Changing an antibody against the TGS domain of a threonine–tRNA ligase

The target is the TGS domain of human mitochondrial threonine–tRNA ligase: QKEPRTIKISLPGGQKIDAVAWNTTPYQLARQISSTLADTAVAAQVNGEPYDLERPLETDSDLRFLT

The starting antibody Fv, numbered sequentially along each chain: VH: EVQLVESGGGLVQPGGSLRLSCAASGFTYNYYQTNWVRQAPGKGLEWVGQIIILGPSVTTHYAESVKGRFTISRDDSKNSLYLQMNSLKTEDTAVYYCARLDVVTDEEAYWGQGTTVTVSS VL: DIVMTQTPLSLSVTPGQPASISCKSSQSLVSGGFFTYLNWVLQKPGQSPQRLIYEASNRASGVPDRFSGSGSGTDFTLKISRVEAEDVGVYYCMQNRDPMTFGQGTKLEIK

All structures and binding outcomes here are computed predictions, not measurements.

Problem: Heavy Gly55 in CDR-H2 grazes target Gln32 and Ile33, while light Phe34 in CDR-L1 rests on target Asn47, Gly48 and Asp62. Is heavy G55K with light F34W an upgrade?

Solution: No, it is predicted to be a sideways move, so the start remains the parent, the best design so far. The lysine's backbone hydrogen-bonds to target Gln32 and the tryptophan reaches Gln45 and Arg64, without evident benefit.

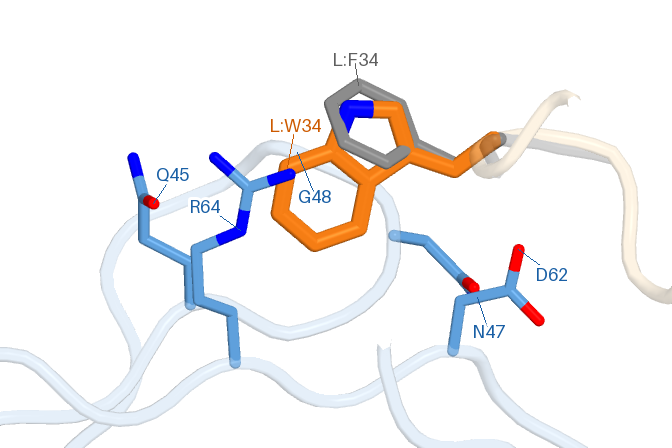
Light F34W, old side chain gray and new orange, with target Gln45, Asn47, Gly48, Asp62 and Arg64 in blue. These views use one predicted model apiece and draw its polar contacts as dashes; some don't hold up in repeat predictions, and the text doesn't count them.

Problem: Heavy Val103 in CDR-H3 shares a backbone hydrogen bond with target Gly13. Does heavy V103F leave binding unchanged?

Solution: No, predicted binding probably goes down, and the parent stays. The ring keeps that bond and meets target Leu11 and Gln15, but heavy Leu54 loses touch with that leucine, which suggests crowding.

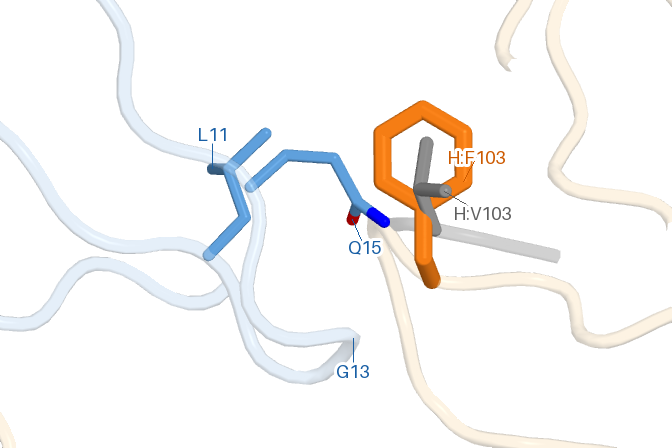
Heavy V103F beside target Leu11, Gly13 and Gln15.

Problem: Heavy Ile52 in CDR-H2 touches target Gln15, and heavy Asp106 in CDR-H3 lies against the target's Pro12–Gly13 loop. What do heavy I52L and D106N do to binding?

Solution: They enhance predicted binding, and this mutant becomes the parent. The leucine keeps the same contact, while the asparagine hydrogen-bonds to the backbone of target Pro12. An amide can donate to a carbonyl where a carboxylate cannot, which may help, though neither change is tested alone.

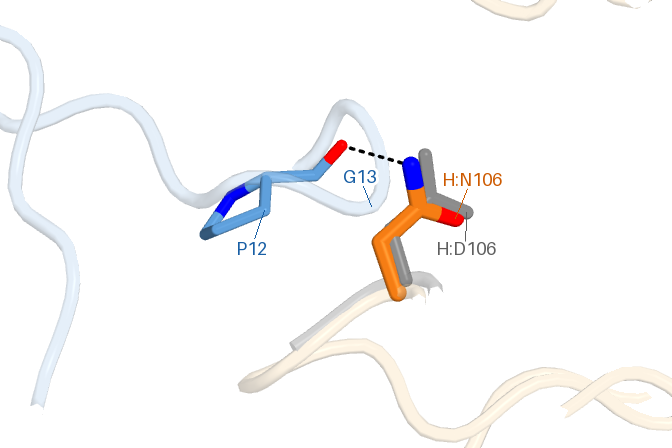
Heavy D106N beside target Pro12 and Gly13.

Problem: Heavy Gly55 now hydrogen-bonds to the target backbone at Ile33, as light Asn96 in CDR-L3 does at Gly13. How should heavy G55H with light N96Y affect complex formation?

Solution: It is predicted to be about unaffected, so neither is kept. The histidine bonds to the backbone of target Gln32 instead, and the tyrosine trades a hydrogen bond for packing against target Gly13, perhaps an even exchange.

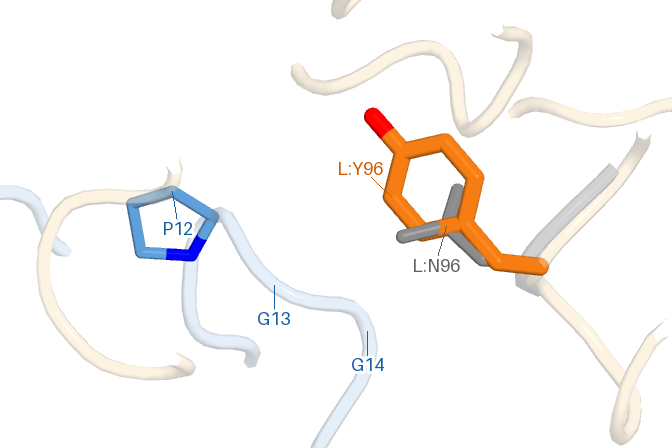
Light N96Y beside target Pro12, Gly13 and Gly14.

Problem: Heavy Val103 contacts target Gly13 and Gln15, while light Gly32 in CDR-L1 only brushes target Asn47 and Asp62. Is heavy V103I with light G32F an upgrade?

Solution: No, it is computed to be roughly level with the parent, which stays. The isoleucine keeps valine's contacts, and the phenylalanine spreads over target Lys8, Ser10, Lys16, Asp60 and Ser61. Losses elsewhere, including light Ser31's hydrogen bond to target Ser10, may offset this.

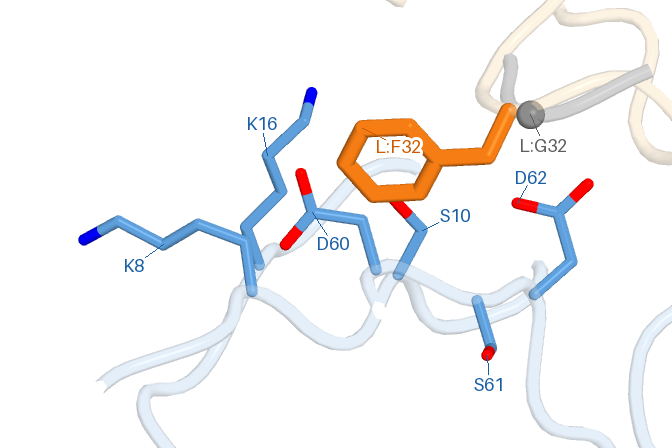
Light G32F among target Lys8, Ser10, Lys16 and Asp60 to Asp62.

Problem: Heavy Asn30 in CDR-H1 scarcely reaches target Ser34. Does heavy N30D leave binding unchanged?

Solution: Yes, predicted binding is essentially unchanged, and the change is dropped. The aspartate hydrogen-bonds to that serine, but the cost of shedding water from a charge may cancel the gain.

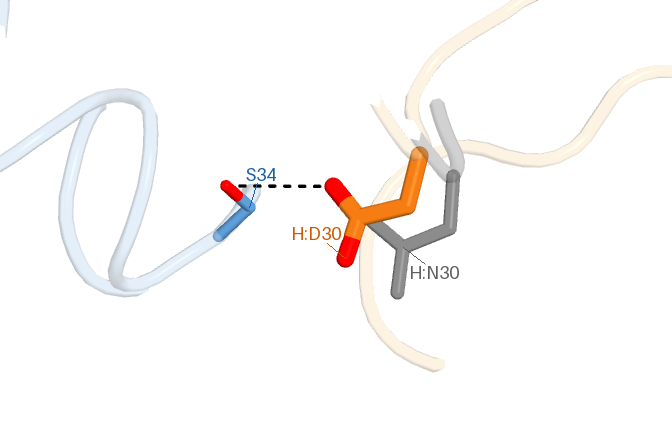
Heavy N30D beside target Ser34.

Problem: In CDR-L1, light Phe34 covers target Asn47, Gly48 and Asp62, and light Tyr37 hydrogen-bonds to the backbone of target Leu11 while lying along Pro12 to Gly14. What do light F34W and Y37F do to binding?

Solution: They leave modelled binding about the same, and the parent stands. The tryptophan adds target Gln45, Val46 and Arg64, while the phenylalanine, lacking a hydroxyl, keeps only Gly14. Gain and loss may balance.

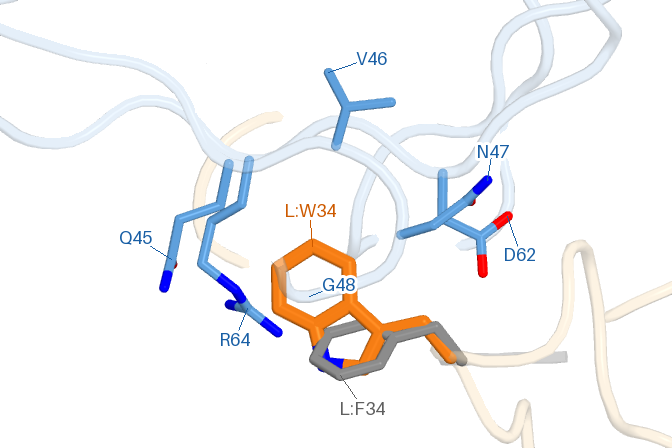
Light F34W among target Gln45 to Gly48, Asp62 and Arg64.

Problem: Heavy Leu52 leans on Gln15, in a target strand. How should heavy L52V affect complex formation?

Solution: It is predicted to be slightly favoured, making this mutant the parent. Valine touches the same glutamine, so the contacts do not explain the gain.

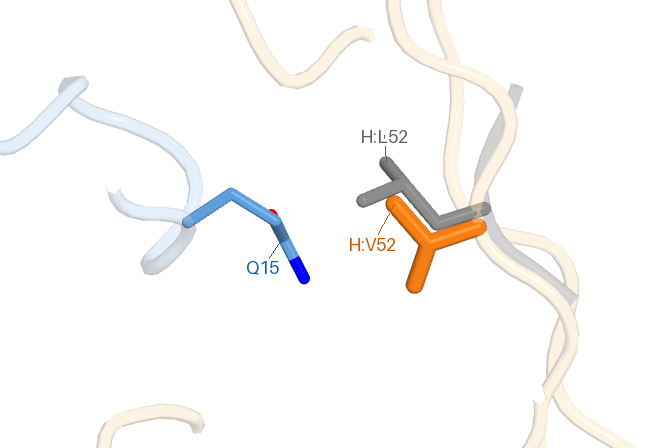
Heavy L52V beside target Gln15.

Problem: Heavy Gly55 skims target Gln32 and Ile33, and light Arg97 in CDR-L3 just reaches target Gly14. Is heavy G55V with light R97K an upgrade?

Solution: No, the prediction is a sideways move, and neither is kept. Both new side chains stay on the fringe, where they probably contribute little.

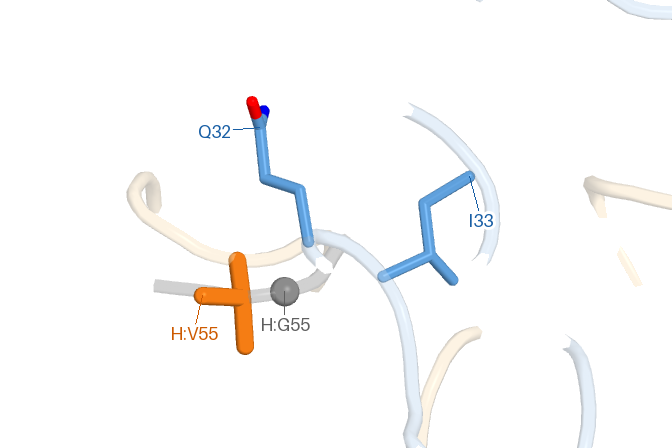
Heavy G55V beside target Gln32 and Ile33.

Problem: Heavy Val52 touches target Gln15, and heavy Thr105 in CDR-H3 grazes target Pro12 and Arg64. Do heavy V52H and T105L leave binding unchanged?

Solution: No, predicted binding goes down, so the parent stays. The histidine hydrogen-bonds to target Gln15 and the leucine makes little contact, while heavy Gln33 loses its bond to target Gly13. The larger side chains may unsettle their neighbours, but either could be responsible.

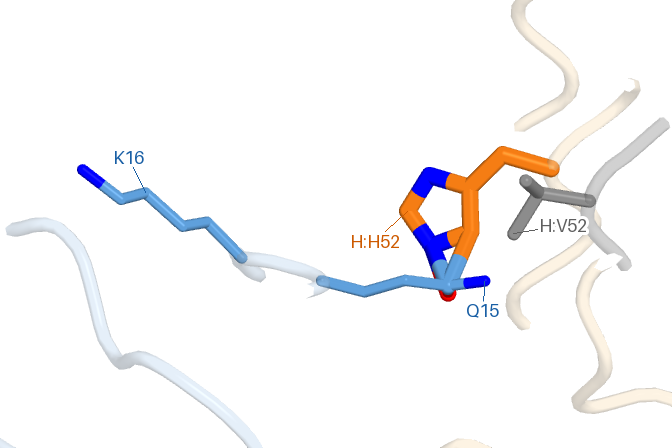
Heavy V52H beside target Gln15 and Lys16.

Problem: Heavy Thr105 hardly meets the target, whereas heavy Asn106 hydrogen-bonds to target Pro12 and touches Gly13. What do heavy T105M and N106T do to binding?

Solution: They impair predicted binding and are discarded. The methionine finds target Thr67, but the new threonine keeps only its packing against target Pro12. Losing the amide's hold on that loop is a plausible cause.

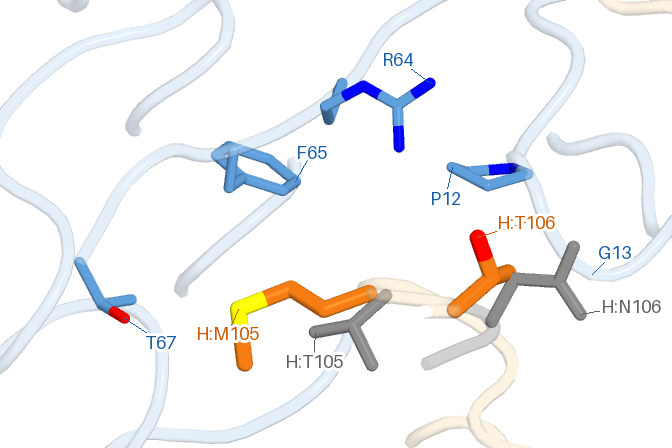
Heavy N106T and T105M with target Pro12, Gly13, Arg64, Phe65 and Thr67.

Problem: Heavy Gly55 brushes target Gln32 and Ile33, as light Gly32 does target Asn47 and Asp62. How should heavy G55K with light G32F affect complex formation?

Solution: It is predicted to be slightly favoured, and both carry forward. The lysine's backbone bonds to target Gln32. The phenylalanine again covers the patch around target Lys8 and Lys16, with its backbone bonded to Asp62. The added surface may help, though each change has also appeared in a neutral pair.

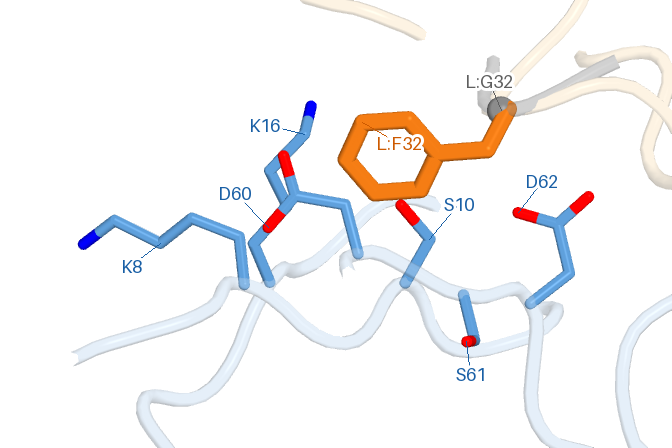
Light G32F among target Lys8, Ser10, Lys16 and Asp60 to Asp62.

Problem: Heavy Val104 in CDR-H3 sits against hydrophobic target Ile33, Leu37 and Phe65, and light Phe32 covers the patch around target Lys16. Is heavy V104I with light F32Y an upgrade?

Solution: No, expected binding is about level, and the parent remains. The tyrosine adds a hydrogen bond to target Lys16 while the isoleucine loses target Phe65, possibly cancelling out.

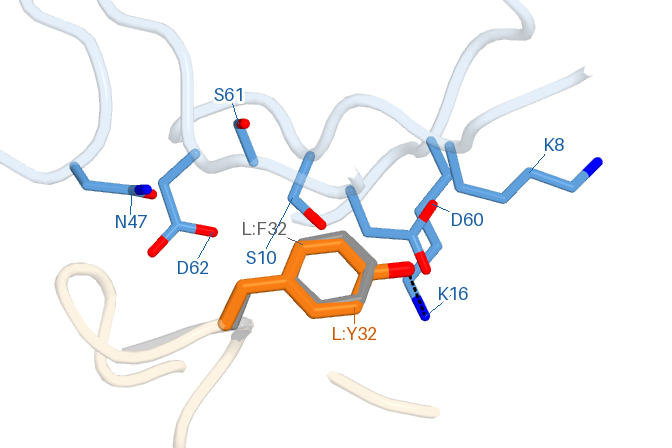
Light F32Y among target Lys8, Ser10, Lys16, Asn47 and Asp60 to Asp62.

Problem: Heavy Val103 meets target Gly13 and Gln15, and light Phe34 meets target Asn47, Gly48 and Asp62. Does heavy V103I with light F34R leave binding unchanged?

Solution: No, computed binding goes down, and the mutant is dropped. The isoleucine adds target Leu11. The arginine bonds to the backbone of target Asn47 and forms a salt bridge with Glu49, but stops packing against Gly48 and Asp62. Those polar links may not repay the cost of pinning down a flexible, charged side chain.

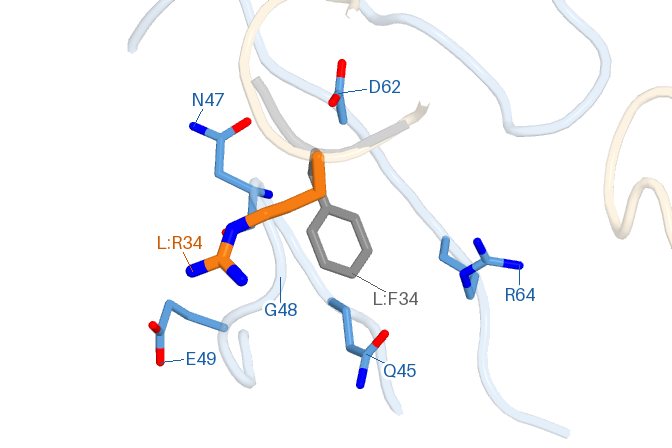
Light F34R among target Gln45, Asn47 to Glu49, Asp62 and Arg64.

Problem: Heavy Lys55 bonds through its backbone to target Gln32, and light Phe34 still covers target Asn47, Gly48 and Asp62. What do heavy K55V and light F34V do to binding?

Solution: They are predicted to impair it, so the parent holds. Light Val34 keeps the same partners, but heavy Val55 loses the bond, and heavy Gln33, Leu54 and Val104 also give up contacts. A looser heavy-chain fit may contribute, though the two effects cannot be separated.

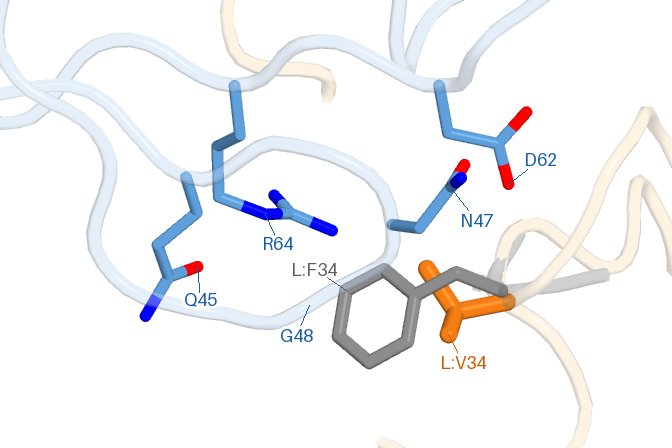
Light F34V among target Gln45, Asn47, Gly48, Asp62 and Arg64.

Problem: Heavy Val103 lies by target Gly13 and Gln15, and light Phe34 by target Asn47, Gly48 and Asp62. How should heavy V103I with light F34W affect complex formation?

Solution: It is predicted to be slightly favoured, giving a new parent. The isoleucine reaches target Leu11, and the tryptophan extends to target Gln45 and Arg64. This mutant differs from the arginine mutant only at light position 34, so tryptophan suits that site better than arginine, perhaps through its broad, flat face.

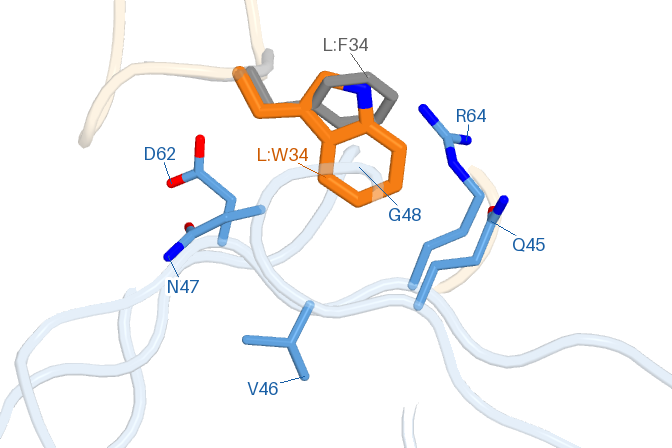
Light F34W among target Gln45 to Gly48, Asp62 and Arg64.

Problem: Light Phe32 covers the patch around target Lys8 and Lys16, and light Trp34 spans target Gln45, Asn47, Gly48, Asp62 and Arg64. Is light F32H with W34N an upgrade?

Solution: No, it is predicted to be a sideways move, and the parent stays. The histidine touches only target Asp60 to Asp62, while the asparagine touches target Asn47 and hydrogen-bonds to Asp62. The contacts do not explain why losing so much surface costs so little.

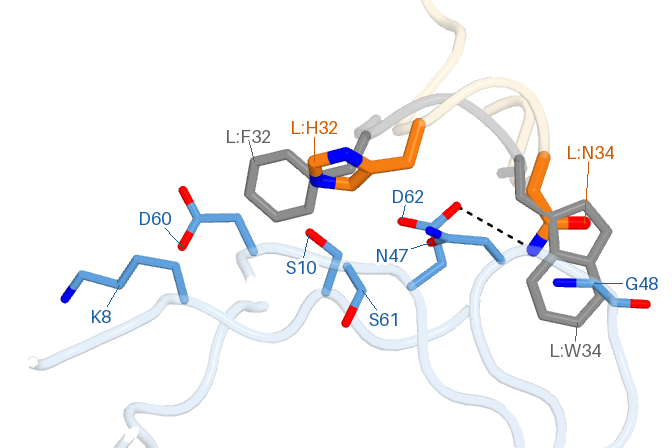
Light F32H and W34N among target Lys8, Ser10, Asn47, Gly48 and Asp60 to Asp62.

The best design, predicted to bind far better than the start, carries heavy I52V, G55K, V103I and D106N with light G32F and F34W: VH: EVQLVESGGGLVQPGGSLRLSCAASGFTYNYYQTNWVRQAPGKGLEWVGQIVILKPSVTTHYAESVKGRFTISRDDSKNSLYLQMNSLKTEDTAVYYCARLDIVTNEEAYWGQGTTVTVSS VL: DIVMTQTPLSLSVTPGQPASISCKSSQSLVSFGWFTYLNWVLQKPGQSPQRLIYEASNRASGVPDRFSGSGSGTDFTLKISRVEAEDVGVYYCMQNRDPMTFGQGTKLEIK

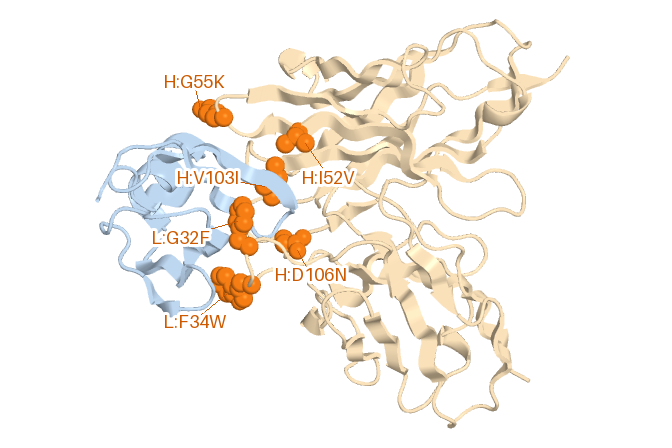
The final complex, target pale blue and binder pale orange, with side chains that differ from the start as orange spheres.

The predictions favour a binder that grips the target's backbone from Leu11 to Gly13. That calls for hydrogen-bond donors at heavy Gln33 and Asn106 and light Tyr37 and Asn96, helped by the backbone of heavy Ile103, although the light-chain donors can be replaced in paired changes at little cost. Aliphatic side chains suit heavy positions 52, 54, 103 and 104, facing target Leu11, Gln15, Ile33 and Leu37, with valine slightly ahead of leucine at 52. Light Phe35 against the target's strands and light Glu55's salt bridge to target Arg64 also carry the modelled interface, but are never varied.

Around target Asp62, the predictions mildly favour light Phe32 and Trp34, adopted alongside heavy Lys55 and Ile103, yet histidine and asparagine together do about as well as those aromatics. They argue against arginine at light 34 and probably phenylalanine at heavy 103. They also disfavour the pairs heavy His52 with Leu105, heavy Met105 with Thr106, and heavy Val55 with light Val34. An extra hydrogen bond or salt bridge at the rim does not reliably improve predicted binding.